Mutations in a nanobody modelled against Xanthomonadaceae NlpE

The surface covered by the nanobody (VHH) on its target, the Xanthomonadaceae copper resistance protein NlpE, comprised one side of a helix, several strands, nearby loops and the N-terminal segment. All structures and outcomes were computed, so every verdict rests on a prediction rather than an experiment.

Target sequence: MNGKATILGVLAAVAAGLPAAPARARDACLVGSWSPVGNGAAEWVQRQAPGMKMMVTQQVATLRLGADGHYSLQSQVRAEAGNEGRSARSDGTFSARGSWSSADGKLTLAPTASTTDGKVELGAGNGPTTGFALPKSGAQATIHEYACKGDVLETRMPIPGVADPIVQRYRRQ

Starting nanobody sequence: QVQLQESGGGLVQPGGSLRLSCAASGSLSWYLLLGWYRQPPGKQREWVATIADDGRTNYADSVKGRFAISRDNAKNTVYLQMNDLKPEDTAVYYCNARGVFLDSWGQGTQVTVSS

Predicted starting complex, target first:
């Protein structure tokens, strides 16, 4: 898989990348461990498909940005989506690690390793479901506009071809 | 997930036209965004065009006014009409379908624009 992060992969904060900016002193506010508040990717999907109900039923995730320039992300997300004629359910875990940098209001995450485990089940009405493995993310760096103040972090990740970015909010652990 | 197969690539002179097709193995109704990407020789894959399930379209600046994306739901097919082709449009073109929990890619079709 050689493209942008999937919609589900973005729930784990992985997406198609741009080159990392040259390093200046990293924003000290970003350093630390962060827990997502809500799920920005699910909210984004809900806006793109208002006739589909989207619900995250479980989320445990930590984004860790180390002072040494290394990051890690671990995430477990269970989600459902559906309407009268369609249903989808996902249960997956994601991990990534690599380097991070910040410059000019942008946060860059550059993975060197990642894993994706889990499944998606699709159904039509009350009929049988079809299951398959979650799509794996590529190893491309992602660039996020961000605002960081005290214990609050907000990131905005543009999606090519779509006006609305994915907006993810975090609290410092 | 649907399987995607591109066709319609080939060799064309500058100023010429090609129409790429992307056939899906099943219904595209699970997908929110359908798109075309391309990978020029020696470069990273880049976005070209997107069509949303409500019909809204968007294009990279480098192709606006020359390329048109469309879809035919009855045929489960996405098209890219490419006009006024330039040598810098030379690339492998990939079709993509992206849904709530879904991300499918085709295998690619070569487009070469050369005198």
């Amino acid at each position: 898989m050689n493209g942008k992060a999937t919609i589900l992969g973005v729930l784990a904060a992985v997406a198609a990348g741009l080159p990392a900016a040259p390093a200046r002193a990293r924003d000290a506010c970003l350093v630390g461990s962060w827990s997502p508040v809500g799920n920005g990717a699910a909210e984004w999907v809900q806006r793109q498909a208002p006739g589909m109900k989207m619900m995250v039923t479980q989320q445990v995730a930590t984004l860790r940005l180390g002072a040494d320039g290394h990051y890690s992300l671990q995430s477990q997300v269970r989600a459902e989506a559906g309407n009268e004629g369609r249903s989808a359910r996902s249960d997956g875990t994601f991990s990534a690690r690599g380097s991070w940098s910040s410059a000019d209001g942008k946060l860059t995450l550059a993975p060197t390793a990642s894993t994706t485990d889990g499944k998606v089940e699709l159904g039509a009405g009350n009929g049988p479901t079809t299951g398959f493995a979650l799509p794996k993310s590529g190893a491309q760096a992602t660039i996020h506009e961000y605002a960081c103040k005290g214990d609050v972090l907000e990131t905005r990740m543009p999606i090519p071809g779509v006006a609305d970015p994915i907006v993810q909010r975090y609290r410092r652990q | 997930q649907v399987q995607l197969q591109e066709s319609g690539g080939g060799l064309v002179q500058p100023g010429g036209s090609l129409r790429l097709s992307c056939a899906a193995s099943g219904s595209l109704s699970w997908y929110l965004l359908l798109g075309w990407y391309r990978q020029p020789p020696g470069k990273q894959r880049e976005w070209v065009a997107t069509i949303a399930d409500d019909g809204r379209t968007n294009y990279a600046d480098s192709v606006k006014g020359r390329f048109a994306i469309s879809r035919d739901n009855a045929k489960n097919t996405v098209y890219l009409q490419m006009n006024d082709l330039k040598p810098e449009d030379t690339a492998v073109y990939y079709c993509n379908a992206r849904g709530v929990f879904l991300d499918s890619w085709g295998q690619g079709t070569q487009v070469t624009v050369s005198s």

Residues are numbered sequentially along each chain, not by an antibody scheme. Each candidate was made from, and compared with, the best design so far, called the working design. All mutations were in the nanobody, and NlpE residues are marked "target".

1. W30F and L32P, both in CDR1, scored below the starting design and were dropped. W30 had lain against target R86, S87, L122 and G123; the smaller F30 kept the first two and traded the others for target M52, A81, G82 and A88. P32 touched target A49 instead of V45. Losing the broad indole or constraining the loop with proline could each have been responsible.

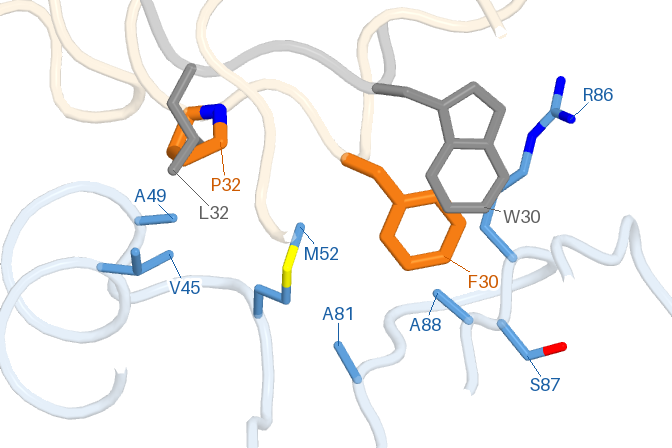
W30F and L32P near target V45, A49, M52, A81 and R86–A88, with old side chains gray, new ones orange and target residues blue. These views use one predicted model apiece and draw its polar contacts as dashes; a bond that most other predictions lack is treated as absent in the text.

2. With L102F and D103Y in CDR3, predicted affinity increased, and this candidate became the working design. Residue 102 moved from target L122 to F132 and P135, ring-shaped partners that suit an aromatic side chain. D103 had touched target P135, whereas Y103 found no stable partner in this model. The contacts pointed toward F102, although it was not tested alone.

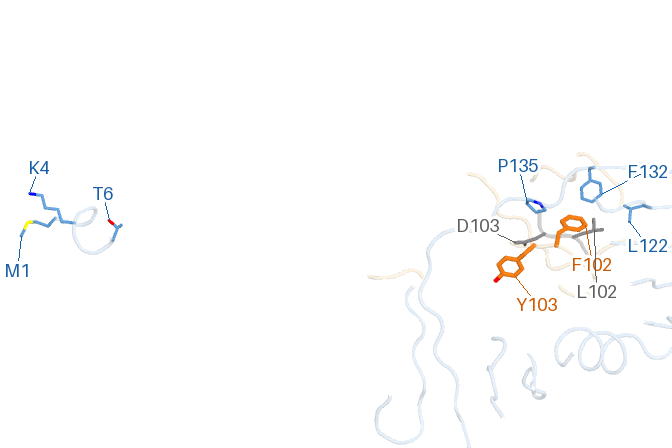
L102F and D103Y with target M1, K4, T6, L122, F132 and P135.

3. V100A in CDR3 decreased predicted affinity and was not kept. Valine had rested against target V45 and M54, which alanine only grazed. The nanobody also shifted, losing contacts from L33, W47 and N58 to the target loop at P160–V162 while gaining some around the helix. This hydrophobic spot appeared to need more than a methyl group.

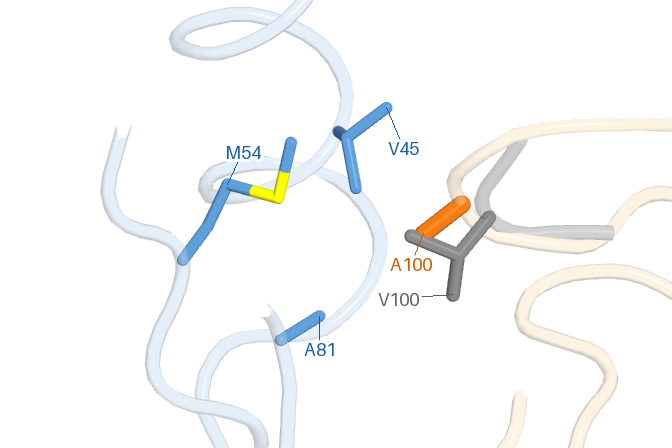
V100A beside target V45, M54 and A81.

4. The candidate carrying W30N in CDR1 and R98I in CDR3 scored far below the working design and was discarded. W30 had covered target R86, S87, L122 and G123, while R98 had only brushed target I159. No reliable binding mode emerged, so new contacts could not be read. Removal of the large ring was a plausible cause, but R98I could not be excluded.

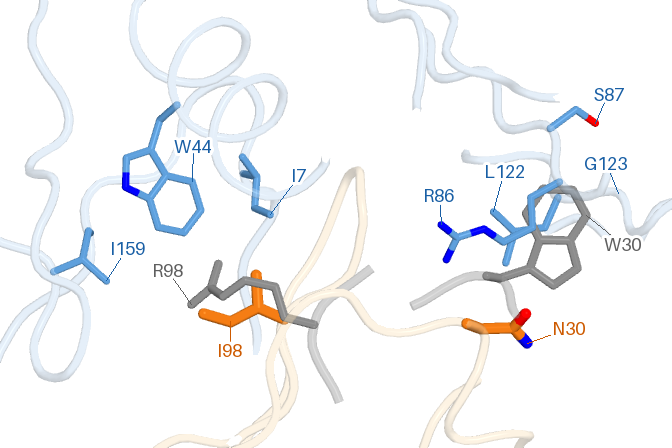
W30N and R98I with target I7, W44, R86, S87, L122, G123 and I159.

5. L33F in CDR1 scored above the working design and was carried forward. Phenylalanine retained leucine's contacts with target W44 and V162 and added target Q48, while nanobody F101 gained target I7. The larger, flat side chain probably filled the space between the target's helix and loop more completely.

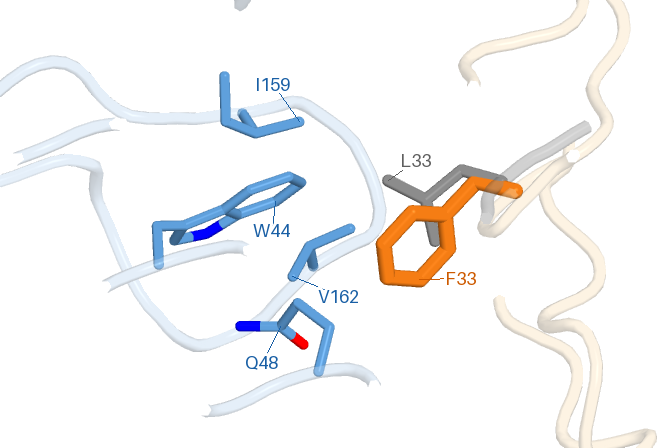
L33F among target W44, Q48, I159 and V162.

6. Predicted affinity decreased sharply with F33L in CDR1 plus R98F and F102G in CDR3, and none was retained. The return to L33 gave up target Q48. R98, which by now hydrogen-bonded to the backbone of target A5 and touched target W44, became a ring that met W44 and I166 but could not form that bond. Glycine lost all of F102's packing on target L122, F132 and P135. Neighboring V100 and F101 also lost contacts, so the cost may have been spread over several sites.

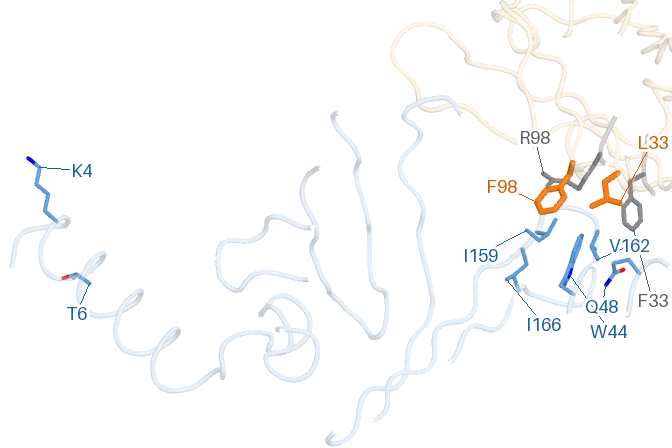
R98F and F33L with target K4, T6, W44, Q48, I159, V162 and I166.

7. F101N with Y103W, both in CDR3, scored far below the working design, which stayed in place. F101 had been nestled among target I7, M54, A79–A81, A88–S90 and V120, and Y103 now lay against target K4 and T6. The candidate could not be positioned with confidence. A small amide would be a poor substitute for a ring in that largely nonpolar site, though the effect of Y103W was not separated.

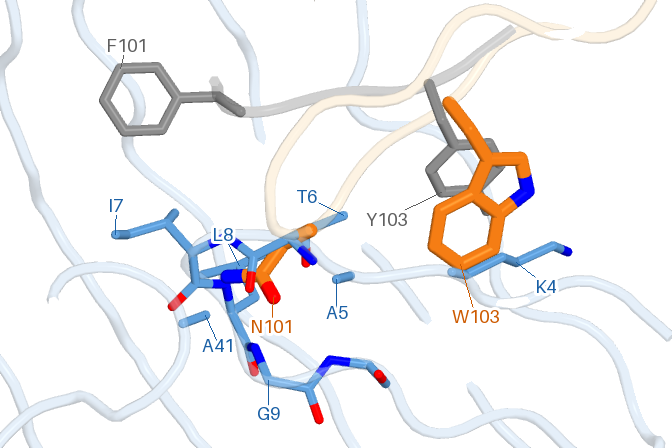
F101N and Y103W laid onto the earlier design's pose, with target K4–V10 and A41.

8. Combining L32F in CDR1 with R98S and Y103I in CDR3 decreased predicted affinity, and the set was dropped. F32 extended leucine's contact with target V45 to W44, Q48 and A49. I103 left target K4 and T6 for I7 and a backbone hydrogen bond with A5. The short S98, however, kept neither arginine's bond to target A5 nor its contact with W44, which may have outweighed those gains.

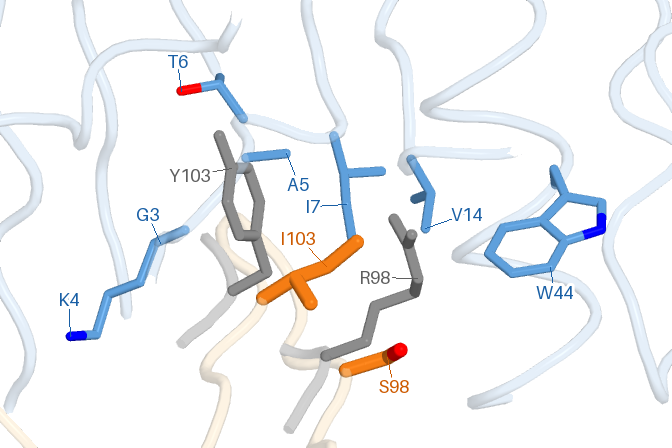
Y103I and R98S with target G3–I7, V14 and W44.

9. L32F with Y103L left predicted affinity essentially unchanged, and the working design stood. F32 again spread over the target helix, while L103 gave up target K4 and T6 and merely skimmed A12–V14. The extra helix contact thus brought no net benefit. Comparison with candidate 8 suggested that R98 was worth keeping, although the two also differed at position 103.

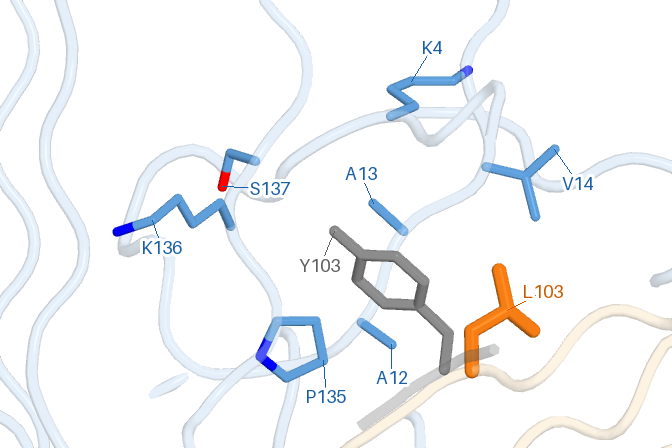
Y103L with target K4, A12–V14 and P135–S137.

10. A large decrease in predicted affinity followed R98K and Y103R in CDR3, and both were discarded. The former contacts, R98 with target A5 and W44 and Y103 with target K4 and T6, gave way to a complex too uncertain to interpret. Lysine lacks arginine's flat, multiply hydrogen-bonding end, and a new positive charge near target K4 might be repelled, but both explanations remained conjecture.

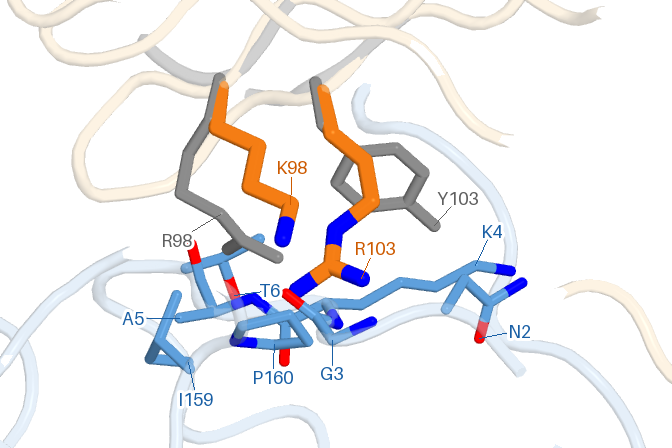
R98K and Y103R laid onto the earlier design's pose, with target N2–T6, I159 and P160.

11. L32M in CDR1, together with F101Q and Y103E in CDR3, scored far below the working design and was set aside. The mutations replaced side chains that had met target V45, the site around target A79 and V120, and target K4 and T6, respectively. No dependable placement resulted. As in candidate 7, a polar amide at 101 was the likeliest, though unproven, cause.

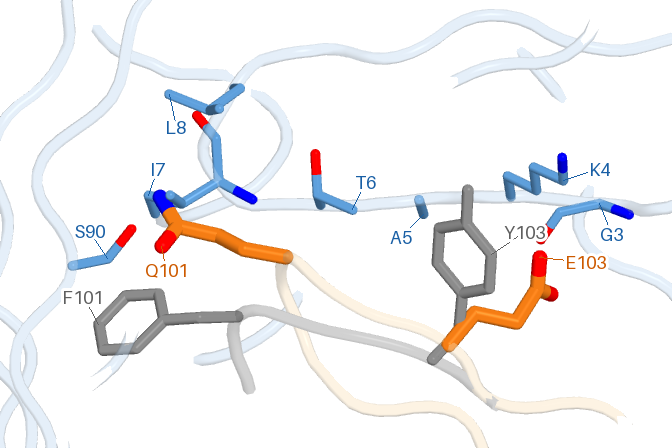
F101Q and Y103E laid onto the earlier design's pose, with target G3–L8 and S90.

12. On its own, W30Q decreased predicted affinity, so tryptophan stayed. W30 had spanned target R86, S87, A88 and L122, whereas glutamine reached only L122. This isolated change supported the idea that the strand surface favored a broad ring.

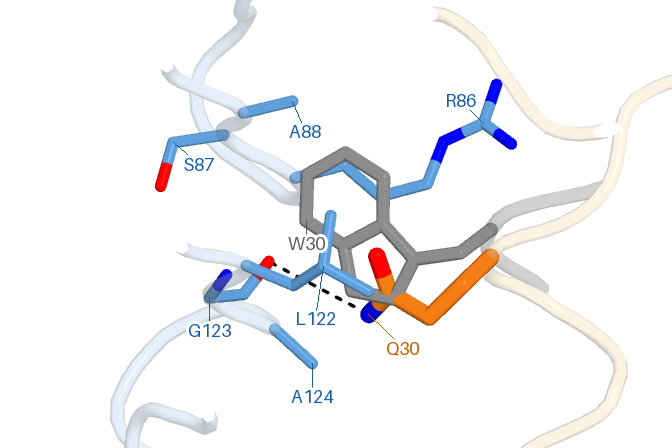
W30Q beside target R86–A88 and L122–A124.

13. W30K in CDR1 with F101S and F102V in CDR3 scored far below the working design and went no further. Three aromatic side chains were removed at once, from target R86–A88, the site around target A79 and V120, and target F132 and P135, respectively. The model yielded no trustworthy arrangement, and the loss could not be apportioned among them.

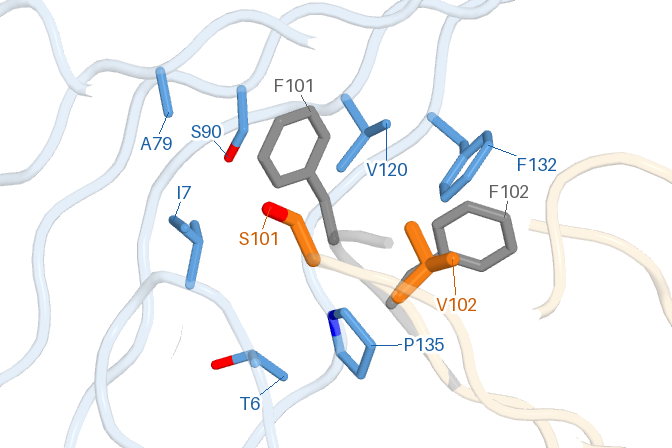
F101S and F102V laid onto the earlier design's pose, with target T6, I7, A79, S90, V120, F132 and P135.

14. Predicted affinity increased with S29D in CDR1 plus F102Y and Y103D in CDR3, giving a new working design. D29 preserved serine's backbone hydrogen bond to target R86 and placed a negative charge near that arginine. Y102 kept a ring on target F132 and P135 while exchanging target L122 for V120. The restored D103 had no lasting contact, so tyrosine's packing on target K4 and T6 appeared dispensable. Nanobody W30 and L32 gained contacts and F101 lost some; no single mutation could be credited.

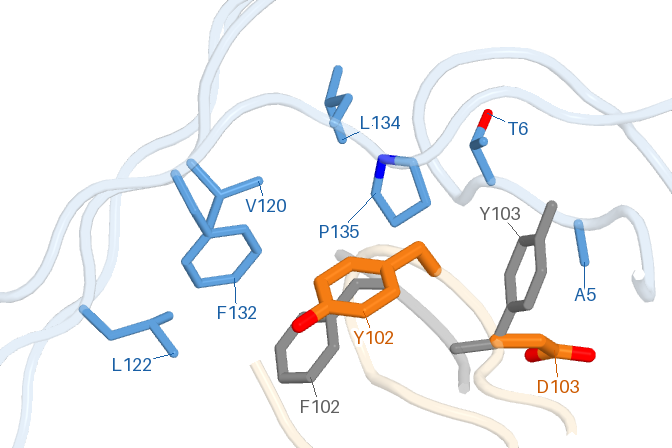
F102Y and Y103D with target A5, T6, V120, L122, F132, L134 and P135.

15. T50L in CDR2 and V100I in CDR3 scored above the working design and were adopted. Threonine had scarcely reached target P160 and G161; leucine settled against G161, and nanobody N58 gained a hydrogen bond to that glycine's backbone. I100 kept valine's contacts with target V45 and M52 but lost M54, which nanobody F101 picked up. Slightly larger hydrophobic side chains may have fitted more snugly, although their contributions were not separated.

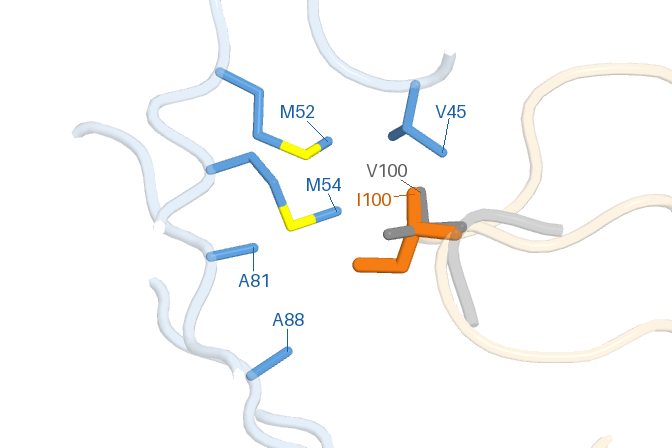
V100I among target V45, M52, M54, A81 and A88.

Candidate 15 was the best design overall. It carried S29D, L33F, T50L, V100I and L102Y relative to the start and scored far above it. In its confidently modelled interface, D29 formed a salt bridge with target R86.

Final nanobody sequence: QVQLQESGGGLVQPGGSLRLSCAASGSLDWYLFLGWYRQPPGKQREWVALIADDGRTNYADSVKGRFAISRDNAKNTVYLQMNDLKPEDTAVYYCNARGIFYDSWGQGTQVTVSS

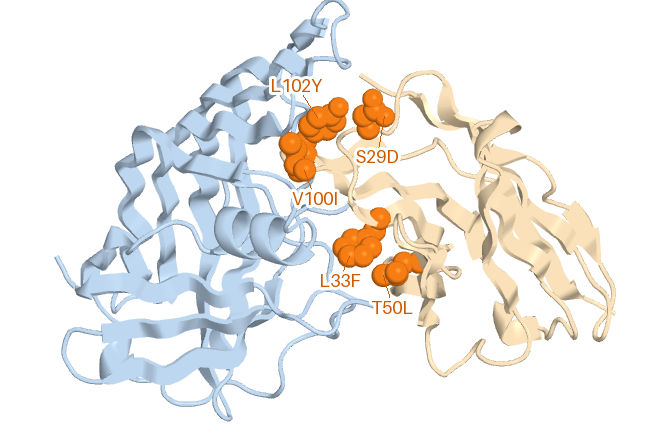
The final complex, with the target pale blue, the nanobody pale orange and side chains that differ from the start as orange spheres.

For this target, the predictions favored an interface carried by aromatic side chains: W30 across target R86–A88 and L122, F33 between target W44, Q48 and V162, F101 among target A79, A88 and V120, and phenylalanine or tyrosine at 102 against target F132 and P135. They also favored valine or isoleucine at 100 beside target V45 and, on evidence from combined mutations only, leucine at 50 against target G161, aspartate at 29 near target R86 and retention of R98 beside target W44. Position 103 accepted tyrosine, leucine or aspartate in suitable combinations, and phenylalanine at 32 offered no evident advantage over leucine. The changes to avoid, by these predictions, were trimming 100 to alanine, replacing the rings at 30 or 101 with polar side chains, and probably removing the ring at 102.